# Fitting a minibinder to an archaeal DUF5611 protein

This site on an archaeal DUF5611 family protein poses a problem of mixed chemistry. Methionines and leucines offer nonpolar surface, but they lie among serines, threonines and lysines, whose polar groups need either water or a partner. A binder, here a helical protein of 69 residues, must cover the former while accommodating the latter.

Target sequence: MKFDIKRGHGSSLEGDGLRKLMQDILGPVKEKDDGTLVTSFGATTQFEVKMLSKTVLSVVSESDKKASPEAMGESSKKYNKFMEAATGFNSKERTKRLKKKAKDGKL

Starting binder: DEDELDKIFIELFRNRDIFIKFIAEVLELEESTFENRIEEEGEDPEDFLFALMMENYDELKKAIEELQQ

A model of the two together, with the target as the first chain:
Amino acid sequence: MKFDIKRGHGSSLEGDGLRKLMQDILGPVKEKDDGTLVTSFGATTQFEVKMLSKTVLSVVSESDKKASPEAMGESSKKYNKFMEAATGFNSKERTKRLKKKAKDGKL
Amino acid sequence: DEDELDKIFIELFRNRDIFIKFIAEVLELEESTFENRIEEEGEDPEDFLFALMMENYDELKKAIEELQQ
């Protein structure tokens, strides 16, 4: 899934910025051969992140379908904290942008 | 009360068809929006829905609370 990065915010993620942010908020990070960063947390068994451009963040996640409510809550809390720090948009702003893209046929 | 809400939320998440209908209603989107996204991007539907669940977790729980009143 592709998310907008707030204008001017993408420079903070360049170099090791994205890796350090993931380590600080989510947990230990591995890197794939293509530069995609991978971690896990809560009910999220695989969380793959790559900066596609200064304005676009790619995020793909896999879940434990049998996870407890507590693990799901942890995943949501960490995910939203990371996504706000990475994109500069909070969950309400990201949802608003998702809705606009859906209505414009660009989702 | 919170234990009951968590239980209902898990049952919704585990039932994909019901969860799609519920989250579409909460977000005021068409169900076809989620189907079109999956076809275009080739993403696993469960992974896409999980991302939406994480993003909107508190809002979804609040909507369930309101339905039980």

All structures and binding effects described here are computed, not measured. Substitutions are always in the binder, and each variant is compared with the current lead, initially the starting design.

## 1. R37Q

Arg37, in helix 3, lies against target Leu107 and hydrogen-bonds to its backbone. What happens with a shorter, neutral glutamine?

Result: Predicted affinity is about the same, and the lead stays. Gln37 only grazes Leu107, suggesting that the arginine's contact contributes little here.

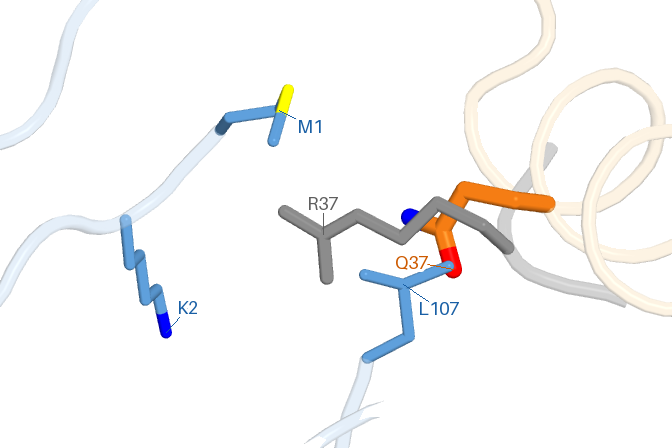
R37Q near target Met1, Lys2 and Leu107, with the old side chain gray, the new one orange and target residues blue. The close-ups each come from a single predicted structure, whose polar contacts are dashed; some don't hold up in repeat predictions, and the text doesn't count them.

## 2. L29Q

Loop residue Leu29 rests on target Lys99 and Ala102. How does a polar replacement fare?

Result: The variant underperforms in silico and is dropped. It yields no reliable pose, but an amide plausibly suits alanine and the hydrocarbon stem of lysine less well than leucine does.

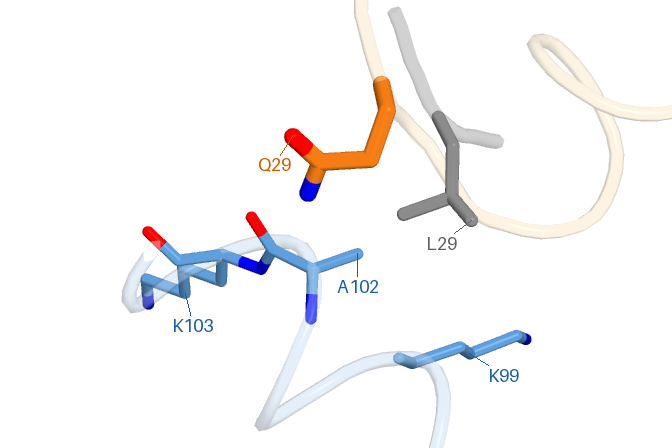
L29Q beside target Lys99, Ala102 and Lys103.

## 3. F13H, R14K and E55I

In helix 1, Phe13 touches target Met72, while Arg14 skims Lys65, Lys66 and Ala67. Glu55, in helix 4, hydrogen-bonds to target Tyr79 and forms a salt bridge with Arg94. What follows from changing all three?

Result: Predicted affinity is lower, so the lead stands. The binder cannot be placed with confidence. Histidine is more polar than phenylalanine, and isoleucine's side chain cannot hydrogen-bond, but no single cause is isolated.

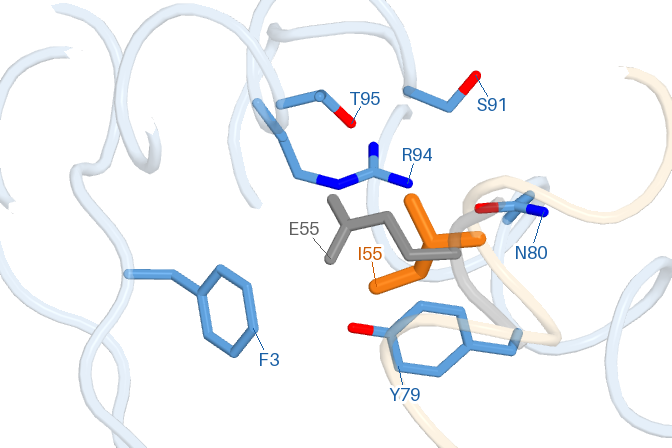
E55I overlaid on the earlier pose, near target Tyr79 and Arg94.

## 4. T33A, F48W and E55H

Binder Thr33 meets target Ala102, Phe48 meets Met1, and Glu55 engages Tyr79 and Arg94. What do one smaller residue and two new rings do?

Result: The variant roughly ties in silico and is not kept. Trp48 extends to target Leu98, Lys101 and Ala102, and His55 hydrogen-bonds to Tyr79, Arg94 and Thr95. However, Ala33 makes little contact, and the binder shifts, pulling its Ile10 and Phe13 off target Met72. Gains and losses may cancel.

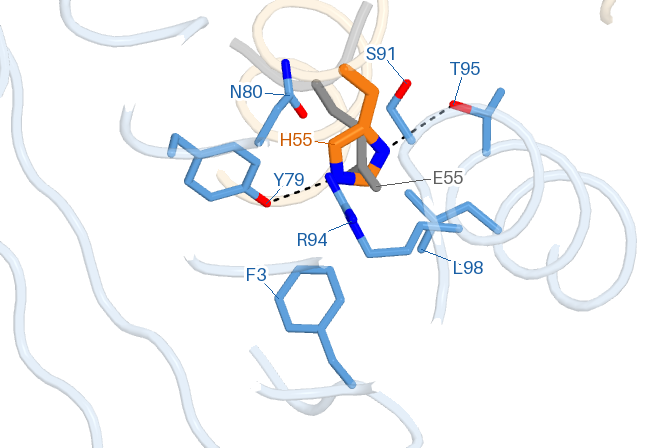
E55H near target Tyr79, Arg94 and Thr95.

## 5. L29A, F50Y and E55K

Binder Leu29 covers target Lys99 and Ala102, Phe50 sits against Ala43, Thr44 and Ser63, and Glu55 pairs with Arg94. What comes of trimming the first, adding a hydroxyl to the second and reversing the third's charge?

Result: Predicted affinity is far lower, and the variant is discarded. No dependable pose emerges. Lost packing, a crowded hydroxyl or repulsion from target Arg94 could each contribute.

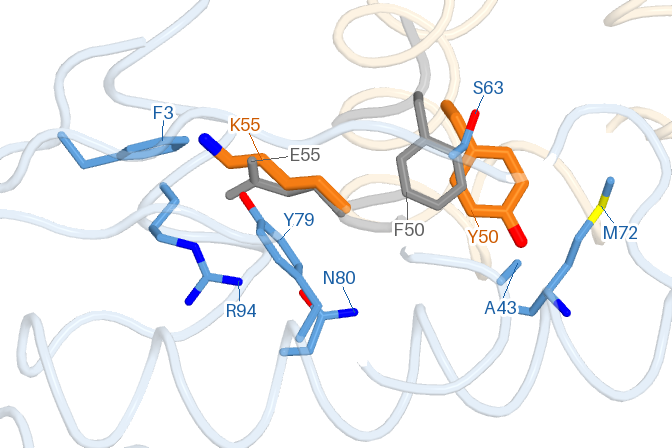
F50Y and E55K overlaid on the earlier pose, near target Ala43, Ser63, Tyr79 and Arg94.

## 6. A51T

Ala51, in helix 4, scarcely reaches target Ser61. How does a branched side chain with a hydroxyl fare?

Result: This variant outperforms in silico and becomes the current lead. Thr51 nestles against target Met1, Phe3 and Tyr79 and hydrogen-bonds to Ser61. It probably fills space that alanine leaves empty, with chemistry suited to both nonpolar and polar neighbors.

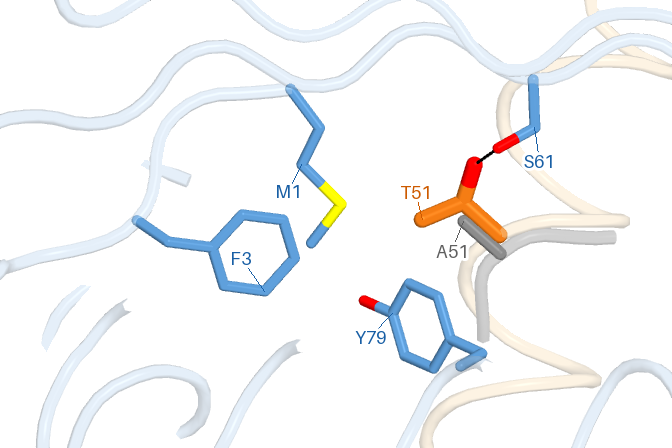
A51T among target Met1, Phe3, Ser61 and Tyr79.

## 7. T33K, E46S and Y57P

Binder Thr33 touches target Ala102, Glu46 forms a salt bridge with Lys65, and Tyr57 lies over Met72, Gly73 and Ser76. How do lysine, serine and proline compare?

Result: The variant underperforms badly in silico and is set aside, with its pose uncertain. Proline may distort helix 4, and serine cannot keep the salt bridge, but the effects cannot be separated.

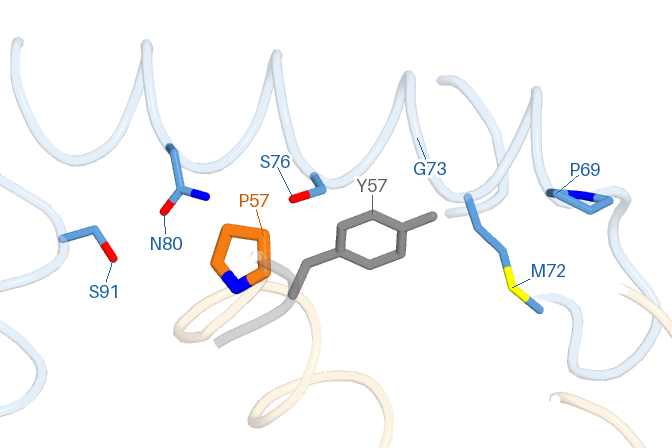
Y57P near target Met72, Gly73 and Ser76.

## 8. E55W

Binder Glu55 still bonds with target Tyr79 and Arg94. What does a large indole do here?

Result: Predicted affinity is much lower, and the lead is unchanged. Trp55 spreads across target Met1, Phe3, Tyr79 and Leu98 and hydrogen-bonds to Thr95 and the Ser91 backbone. Yet it gives up the Tyr79 hydrogen bond and the Arg94 salt bridge, and binder Phe34 leaves target Leu107. Its bulk may disturb the wider fit.

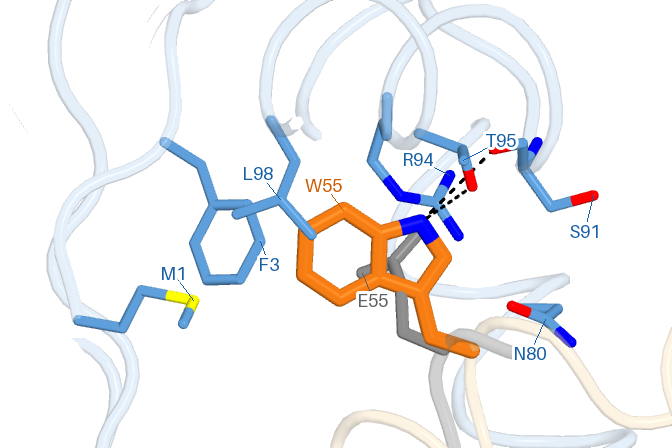
E55W among target Met1, Phe3, Ser91, Arg94 and Thr95.

## 9. E55S

What if the same glutamate, partner to target Tyr79 and Arg94, shrinks to serine?

Result: Predicted affinity hardly moves, so Glu55 stays. Ser55 keeps the hydrogen bond to Tyr79, and its backbone bonds to target Thr95. The salt bridge therefore seems dispensable when other contacts compensate.

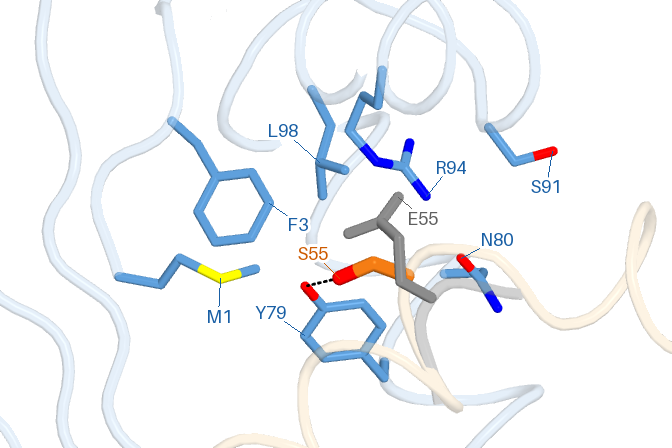
E55S near target Tyr79 and Arg94.

## 10. L27I

The backbone of Leu27, in helix 2, hydrogen-bonds to target Lys99. Does switching to its isomer matter?

Result: The variant underperforms in silico and is not adopted. Ile27 retains that bond and touches target Thr95, but binder Leu29 slips from Ala102 and Lys103 toward Leu98. Branching nearer the backbone may displace the adjoining loop.

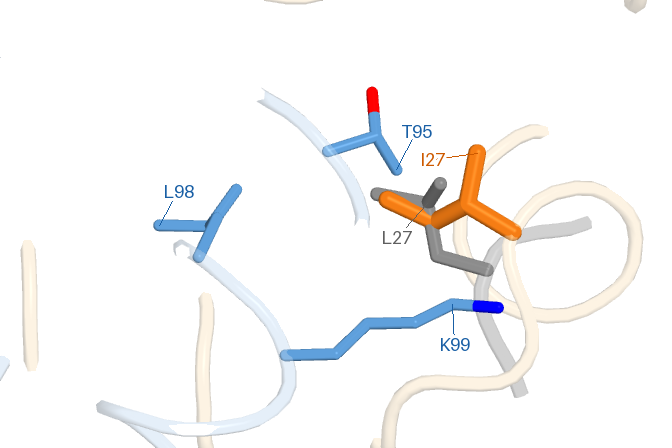
L27I near target Thr95, Leu98 and Lys99.

## 11. Y57F

Binder Tyr57 covers target Met72, Gly73 and Ser76. What does removing its hydroxyl do?

Result: The two designs are about level in silico, and tyrosine is retained. Phe57 touches the same residues, so the ring apparently supplies the contact.

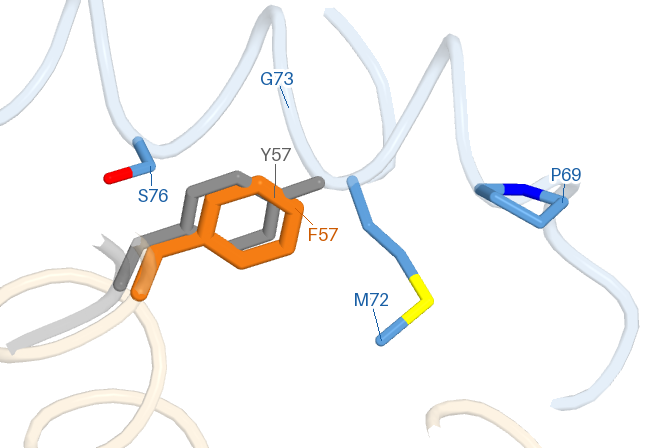
Y57F against target Met72, Gly73 and Ser76.

## 12. E35R

Glu35, in helix 3, has no persistent contact with the target. What does reversing its charge do?

Result: Predicted affinity is higher, and the current lead now carries A51T and E35R. Arg35 makes no lasting contact either, so the interface does not explain the gain. An effect on the acidic binder's charge balance is one possibility.

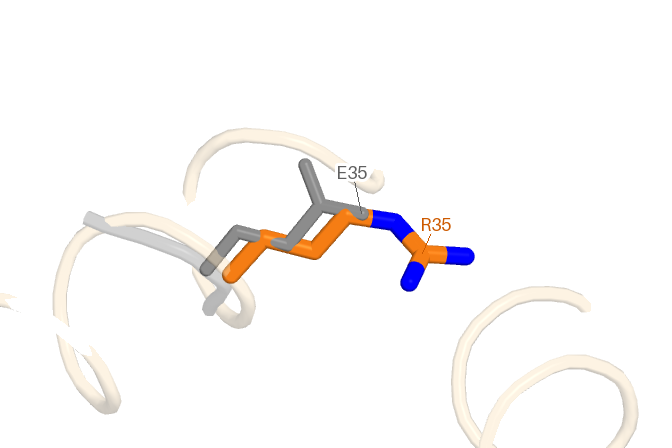
E35R, with no target residue close enough to be drawn.

## 13. N56D

Asn56, in helix 4, only brushes target Thr95. How does its acidic counterpart fare?

Result: The variant underperforms by a wide margin in silico and is dropped. Asp56 hydrogen-bonds to Thr95, but binder Leu27 loses its backbone bond to target Lys99, and Leu29 leaves Lys103. The new charge may be costly to shield from water, or may unsettle these contacts.

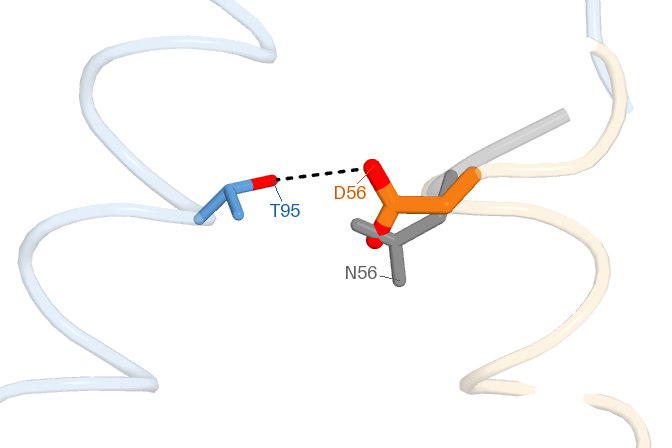
N56D beside target Thr95.

## 14. E55T

In the current lead, Glu55 touches target Phe3 and bonds with Tyr79 and Arg94. What does threonine do?

Result: Predicted affinity is far lower, and the lead holds. Thr55 keeps the Tyr79 hydrogen bond and meets target Phe3 and Leu98, while binder Asp6 loses Pro69, and Leu27 and Leu29 lose Lys99. Since serine is tolerated in an earlier lead, these distant losses seem a likelier cause than the missing salt bridge alone.

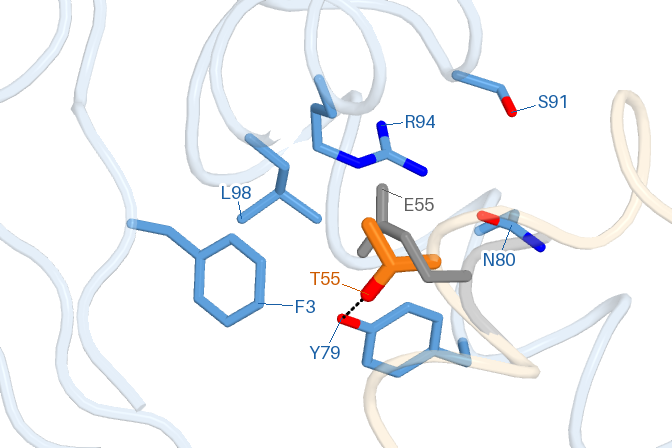
E55T near target Phe3, Tyr79, Arg94 and Leu98.

## 15. I10V, M54L and E55T

Binder Ile10 touches target Pro69. Met54 lies along target Ser75, Ser76 and Tyr79, its backbone bonded to Ser76 and Asn80, and Glu55 engages Tyr79 and Arg94. What happens when all three change?

Result: The variant strongly outperforms in silico and becomes the current lead. Val10 contacts both Pro69 and Met72, Leu54 keeps methionine's packing and the Asn80 bond, and Thr55 bonds to Tyr79 and touches Leu98. Binder Glu2 also gains a salt bridge with target Lys77.

Because E55T alone is harmful in the same background, the reversal depends on I10V, M54L or both. The shorter side chains may let helices 1 and 4 seat better together.

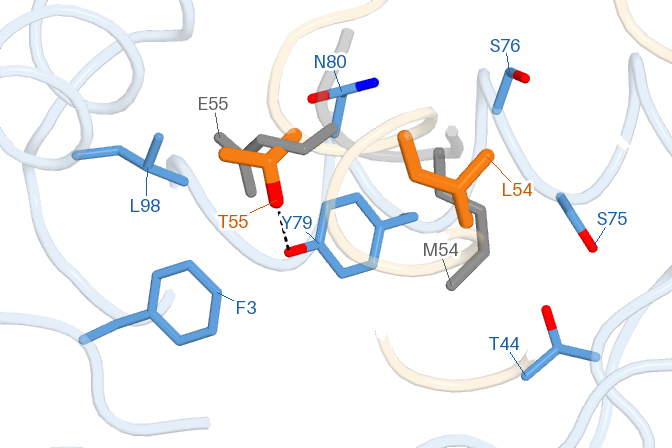
M54L and E55T near target Ser75, Ser76, Tyr79, Asn80 and Leu98.

## 16. T33K, R37Q and N56F

Binder Thr33 touches target Ala102, Arg37 bonds to the Leu107 backbone, and Asn56 now hydrogen-bonds to Thr95. How does replacing all three turn out?

Result: Predicted affinity is sharply lower, and none is kept. Lys33 bonds to the target backbone at Lys103, Gln37 does so at Ala102 and Leu107, and Phe56 covers Thr95 and Leu98. Meanwhile, binder Phe13 leaves target Ser63 and Lys65, and Leu27 loses its bond to Lys99. R37Q alone is neutral in the starting design, which tentatively points to the other two substitutions.

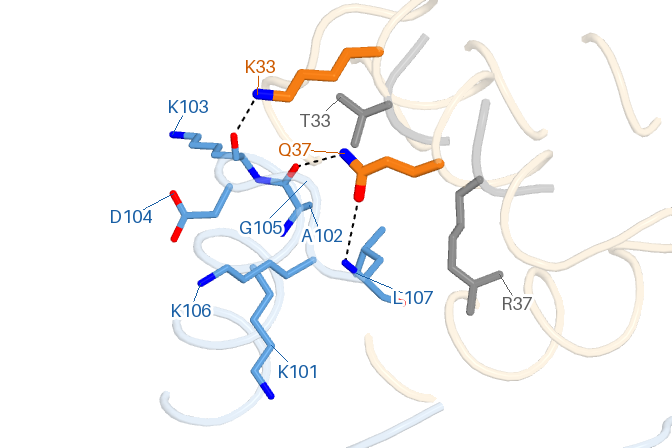
R37Q and T33K near target Ala102, Lys103, Gly105 and Leu107.

## 17. D47N

Asp47, in helix 4, touches target Ser61 and Glu62, hydrogen-bonds to Ser63 and forms a salt bridge with Lys65. What does removing its charge do?

Result: The variant underperforms in silico, leaving the lead in place. Asn47 lies against target Val60, Ser61 and Glu62 but loses the bonds to Ser63 and Lys65. Those interactions probably outweigh any repulsion between the carboxylate and Glu62.

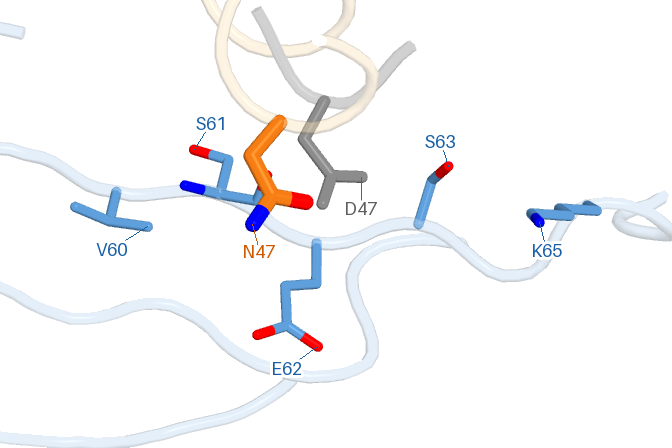
D47N near target Ser61, Glu62, Ser63 and Lys65.

## What this target wants from a binder

The best design comes from variant 15 and carries I10V, E35R, A51T, M54L and E55T. It has a confidently modelled interface and far higher predicted affinity than the start.

Final binder: DEDELDKIFVELFRNRDIFIKFIAEVLELEESTFRNRIEEEGEDPEDFLFTLMLTNYDELKKAIEELQQ

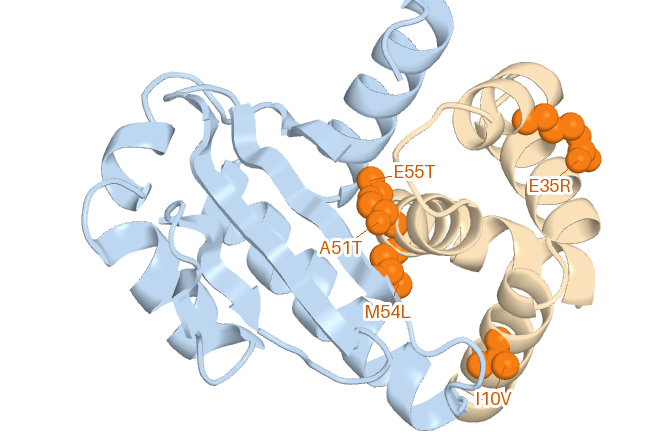
The final complex, with the target pale blue, the binder pale orange and side chains that differ from the start as orange spheres.

Helix 4 carries much of the interface. The predictions favor aspartate at binder position 47 for target Ser63 and Lys65, threonine at 51 beside Met1, Phe3 and Tyr79, and asparagine at 56 near Thr95. Phe50 sits against target Ala43 and Thr44, and either tyrosine or phenylalanine serves at 57. Position 55 hydrogen-bonds to target Tyr79 in every lead, but threonine there is favored only in the combination with Val10 and Leu54.

On the flanks, the favored design places Val10 and Phe13 against target Met72 and keeps leucines at 27 and 29 along the helix bearing target Lys99 and Ala102. Arginine is preferred at 35, for reasons the contacts leave open.

The predictions disfavor isoleucine at 27, glutamine at 29, asparagine at 47, tryptophan at 55 and aspartate at 56. Proline at 57 and lysine at 33 or 55 are suspect, though tested only in combinations. Above all, they warn against gaining a local contact at the expense of the fit across the whole site.